The target is a putative chaperone from a viral metagenome.

Target sequence: MPRKNLYSSSATTEKQIARLTNINNQEFIKVETPYNKEFVNELKKSITSTKRAYVATDRYWLVAYDQLKFILHLCNERFSDVLLFGFPEEITGRDNCFGVLYLLPTAPLNVIKSAYRTLAAMYHPDNQQTGDSEKMIVLNQAYSQCVKYVESKTTDWSF

Starting binder sequence: NHPDELAEDAERDARRHLRRAVRLLRRVFPELTAREIRRMSLRERLKYLVRAYRILKRRAAAGEPGAQRLKEAAEGLVLRAKFEILAQ

Every structure and every effect on binding described here is a computational prediction, and none has been measured.

The first mutant is N1D, at the binder's N-terminus, where N1 only grazes target Y35. The prediction is that this is probably a neutral change. D1 makes no lasting contact with the target, which may be why the added charge matters little. The starting design remains the parent, the sequence on which each mutant is built until one improves on it.

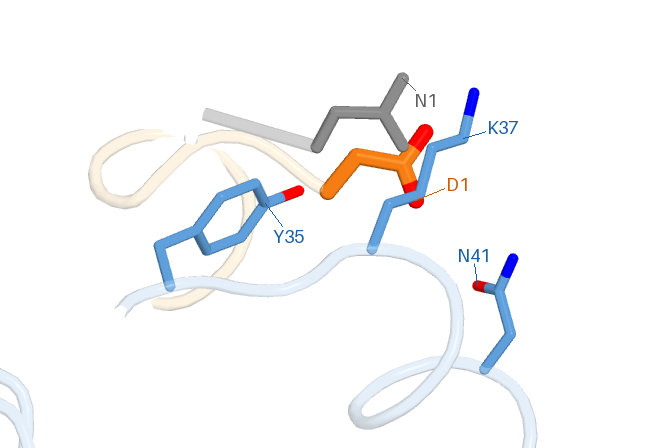
N1D near target Y35, K37 and N41, with the old side chain in gray, the new one in orange and target residues in blue. Throughout, dashed lines are the polar contacts of just the one model drawn; a bond that most other predictions lack is treated as absent in the text.

H2M replaces a histidine in binder helix 1 that brushes target Y35. It is expected to leave the complex about as stable as before. M2 does settle against Y35, but the closer contact brings no clear benefit, and the parent stays.

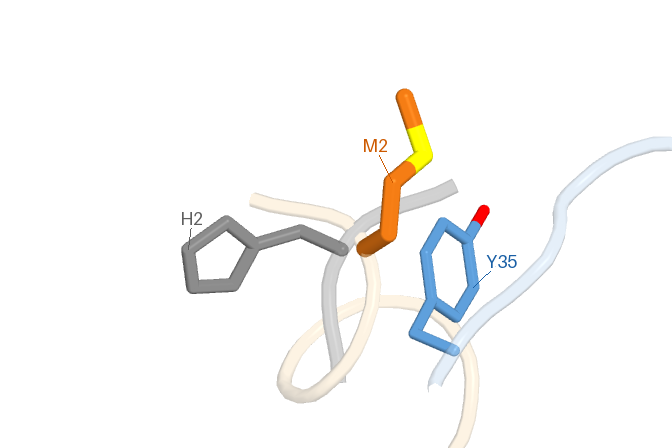
H2M beside target Y35.

Farther along helix 1, R20V removes an arginine in slight contact with target S49. Predicted binding strength seems level with the parent's. The shorter valine has no stable partner on the target, suggesting that R20 contributes little to the interface.

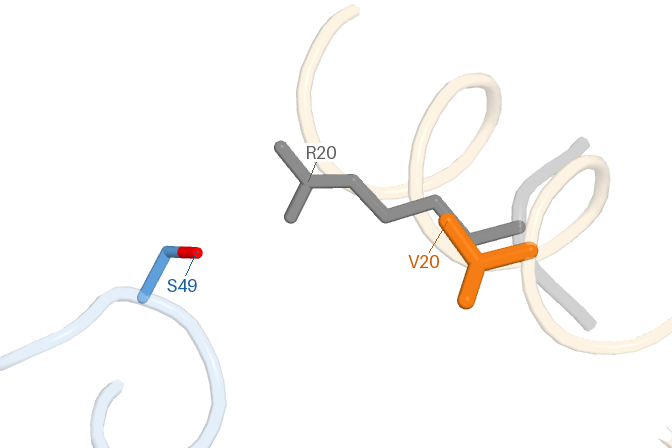
R20V with target S49.

G76N adds a side chain in binder helix 4, where glycine just reaches target T50. In the model, this mutant should bind much as the parent does. N76 rests against T50, so there appears to be room here, though little reward for filling it.

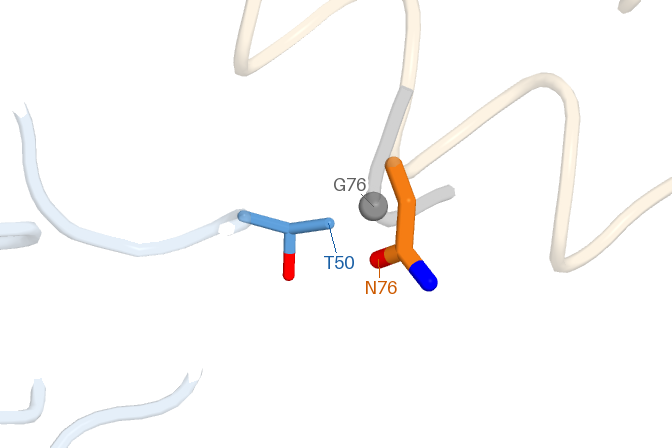
G76N beside target T50.

G76S puts a smaller polar residue at the same glycine next to target T50. The variant is predicted to keep roughly the same affinity. Serine also lies against T50 and, like asparagine, seems merely tolerated. The parent retains G76.

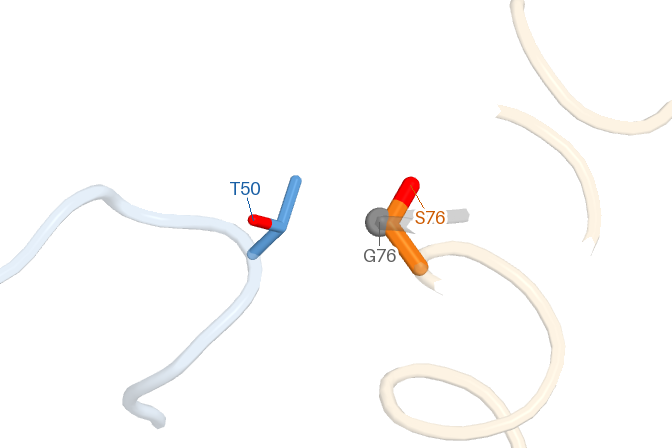
G76S beside target T50.

R80Q changes a helix 4 arginine that hydrogen-bonds to the backbone of target S49 and R52. By the computed result, this is probably a better binder, and it becomes the parent. Q80 keeps those bonds, adds another to the backbone of target T50 and nestles against that residue. A likely reason is that the glutamine amide can both donate and accept hydrogen bonds, which suits exposed backbone, whereas the arginine side chain only donates. Elsewhere, binder N1 gains contact with target V40 and a hydrogen bond to target N41, while binder H17 loses its bond to S49.

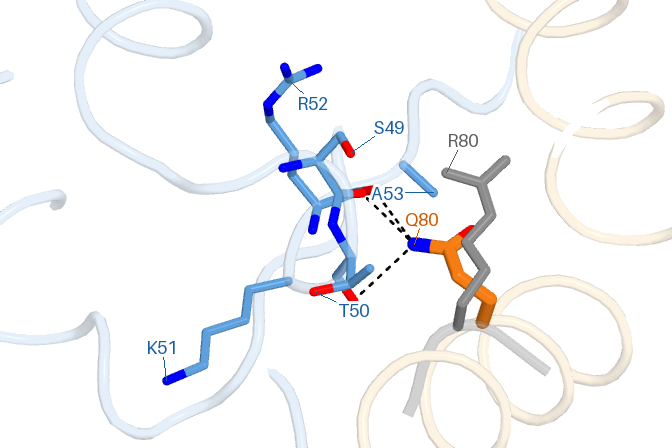
R80Q with target S49, T50, K51, R52 and A53.

F83W enlarges a helix 4 ring that sits among target F28, K51, R52, A53, L62 and V63. The substitution is expected to weaken the complex greatly. No reliable binding arrangement emerges, so the new contacts are unknown, but the indole may be too bulky for this pocket.

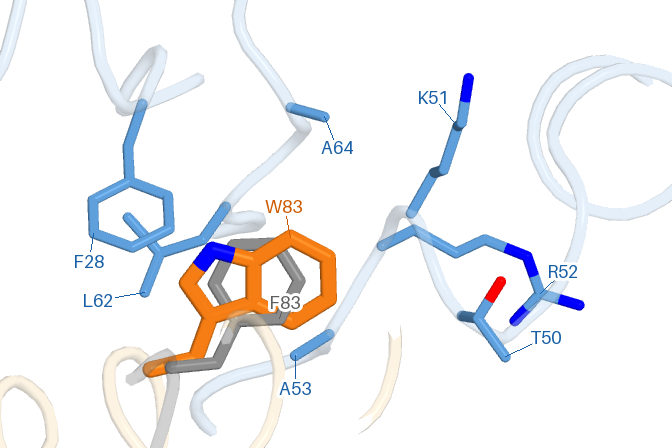
F83W among target residues including F28, K51, A53 and L62.

L86G removes a helix 4 side chain that lies against target I23, F28 and L62. Predicted binding strength seems far lower than the parent's, and the mutant cannot be placed on the target with confidence. Glycine probably leaves this hydrophobic patch uncovered and may also loosen the helix.

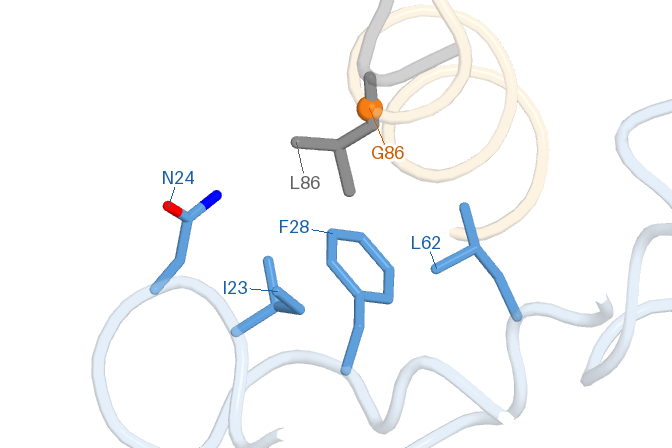
L86G with target I23, N24, F28 and L62.

G76D returns to the glycine that skims target T50. According to the model, this mutant should bind less avidly than the parent. D76 leans on T50, as asparagine and serine do in the earlier parent. Since those uncharged residues are tolerated, the negative charge is the likely problem, perhaps because a carboxylate is costly to shield from water.

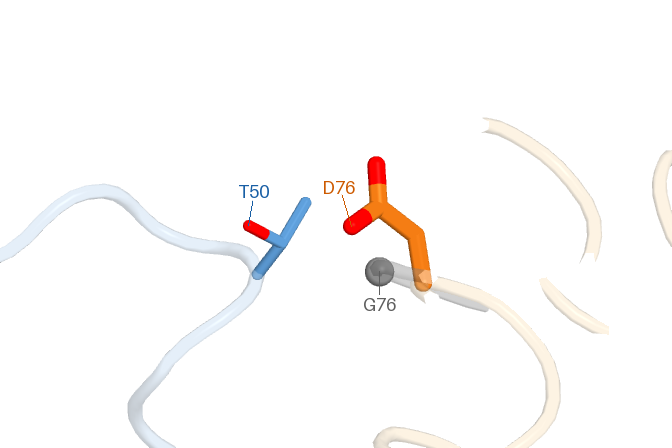
G76D beside target T50.

In helix 1, L6H replaces a leucine tucked against target V40, Y54 and W61. The variant is predicted to lose much of its affinity. Its bound position is uncertain, but a polar, flat imidazole is plausibly a poor substitute for leucine on this largely hydrophobic surface.

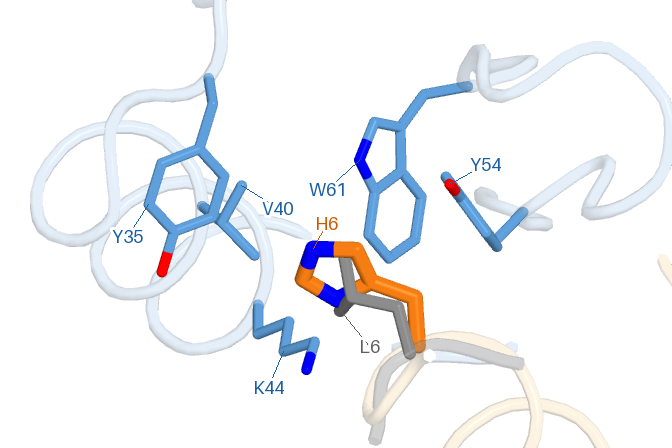
L6H with target Y35, V40, K44, Y54 and W61.

L86Q revisits the leucine that covers target I23, F28 and L62. It is computed to be a roughly neutral change and is not carried forward. Q86 meets the same residues, while binder K82 gains packing against target E27 and binder N1 loses touch with target V40. Read alongside L86G, this suggests that position 86 needs a side chain that covers the patch and supports the helix, and that a polar tip is acceptable.

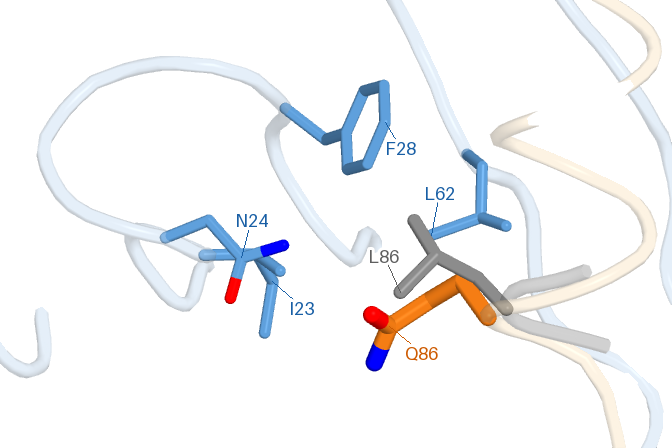
L86Q with target I23, N24, F28 and L62.

N1G trims the binder's first residue, which in this parent touches target V40, hydrogen-bonds to target N41 and forms a backbone hydrogen bond with target Y35. The strength of the complex is expected to stay about the same. G1 holds no persistent contact, while binder H2 now rests on Y35. The terminal contacts thus appear dispensable or easily replaced.

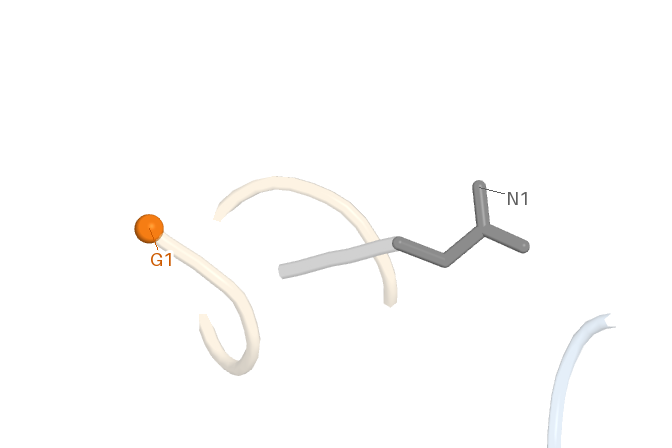
N1G, with the parent laid onto the mutant's pose and no target residue near enough to draw.

F83Y adds a hydroxyl to the ring surrounded by target F28, K51, R52, A53, L62 and V63. Modelled binding strength seems far below the parent's, with no trustworthy bound structure. The pocket may lack space or a hydrogen-bond partner for the hydroxyl. Together with F83W, this points to a close fit around phenylalanine.

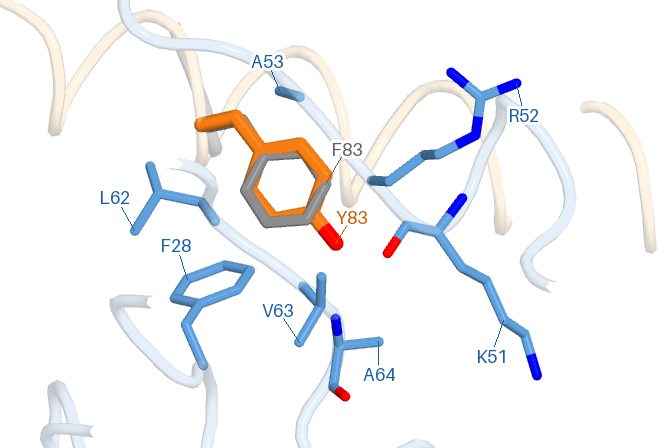
F83Y among target residues including F28, A53, L62 and V63.

A10L enlarges a helix 1 alanine that lightly contacts target Y54. This mutant should, by prediction, bind much less avidly than the parent. The model finds no dependable placement for it, possibly because leucine cannot fit where the helix runs close to the target.

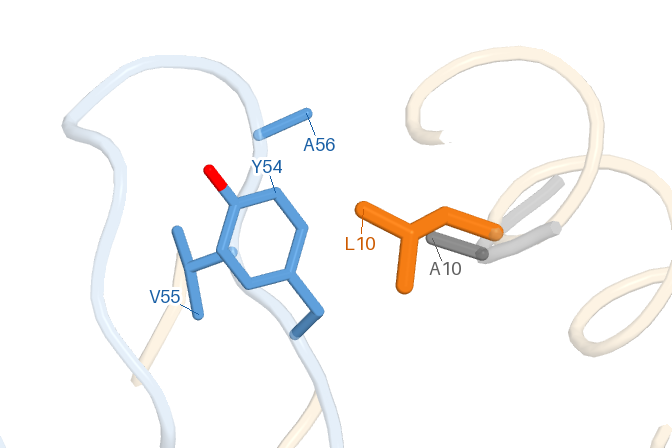
A10L laid onto the parent's pose, with target Y54, V55 and A56.

Near the end of helix 4, A87D replaces an alanine resting on target V55. The variant loses affinity in the prediction. D87 still meets V55, so the likely cost is holding a charged group against a nonpolar side chain.

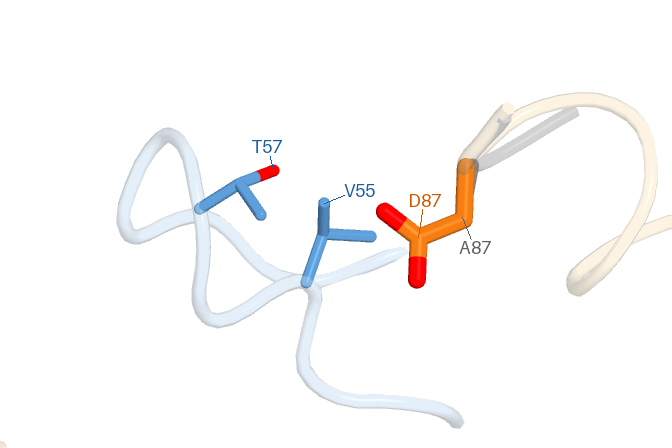
A87D with target V55 and T57.

P3Y swaps a proline early in helix 1 that has only glancing contact with target Y35. The prediction makes this a probable better binder, and it becomes the parent, with R80Q retained. Y3 lies against target Y35 and R59, and binder H2 and L6 also close onto Y35, while binder N1 gives up its contacts with target Y35, V40 and N41. The broad aromatic ring likely extends the packing around L6, although removing proline may contribute too.

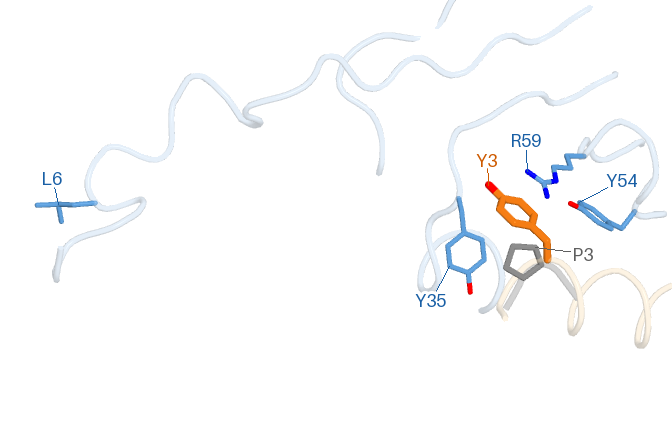
P3Y with the target's own L6, Y35, Y54 and R59.

L79G strips a helix 4 side chain that presses against target F28 and K51. It is expected to weaken the complex severely. G79 only grazes target T50. Binder H17 loses contact with T50, and binder Q80 loses its bonds to the backbone of target S49 and T50, although binder F83 picks up target T50 and A64. The leucine therefore seems both to bury surface and to hold the neighboring polar contacts in position.

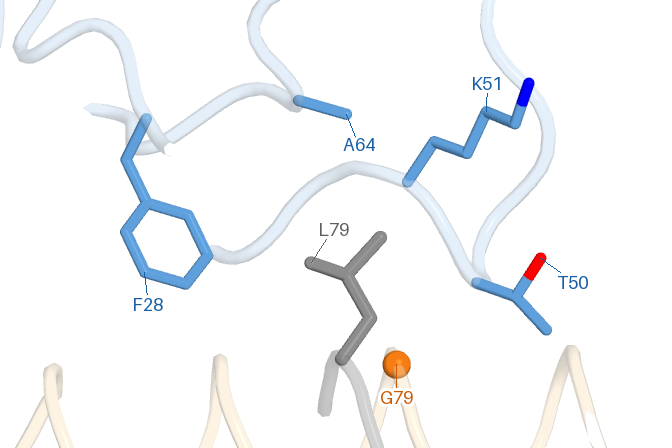
L79G with target F28, T50, K51 and A64.

Q80R restores arginine where glutamine touches target T50 and bonds to the backbone of target S49, T50 and R52. Predicted binding strength seems lower than the parent's, so Q80 stays. R80 keeps the S49 and R52 bonds but lets go of T50. Binder H17 regains its bond to S49 and binder F83 reaches target A64, while binder L6 loses target W61. The preference for glutamine holds with or without Y3, supporting the idea that engaging T50 from this position matters.

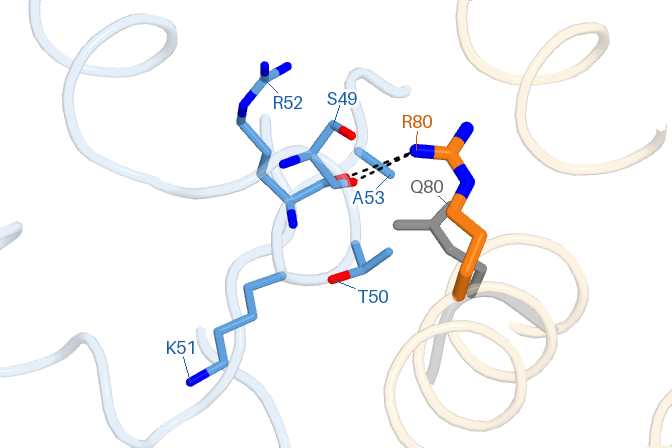
Q80R with target S49, T50, K51, R52 and A53.

The best design is P3Y+R80Q. It is predicted to bind far better than the starting design, and its interface is modelled with confidence.

Final binder sequence: NHYDELAEDAERDARRHLRRAVRLLRRVFPELTAREIRRMSLRERLKYLVRAYRILKRRAAAGEPGAQRLKEAAEGLVLQAKFEILAQ

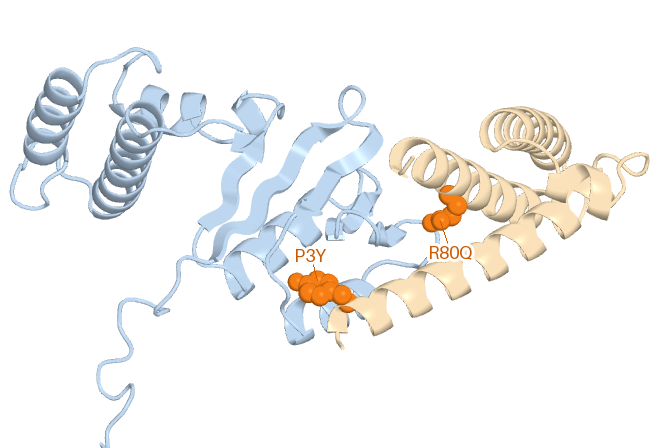
The whole final complex, with the target in pale blue, the binder in pale orange and the P3Y+R80Q side chains as orange spheres.

For this target, the predictions favor a binder that combines closely fitted nonpolar side chains with hydrogen bonds to the target's backbone. On binder helix 4, they favor phenylalanine at 83 in the pocket around target F28, A53 and L62, leucine at 79 against target F28 and K51, and glutamine at 80 along the backbone of target S49, T50 and R52. Position 86 needs a substantial side chain, with leucine or glutamine serving, and alanine suits position 87.

On binder helix 1, they favor tyrosine at 3 against target Y35 and R59, leucine at 6 against target Y35, V40, Y54 and W61, and a small residue at 10. Salt bridges from binder D9, D13 and K82 to target K44, R52 and E27, respectively, are also modelled, though no mutant tests them. Binder positions 1, 2 and 20 tolerate the substitutions tried. The changes to avoid, as predicted, are larger rings at 83, glycine at 79 or 86, histidine at 6, leucine's bulk at 10, aspartate at 76 or 87, and a return to arginine at 80.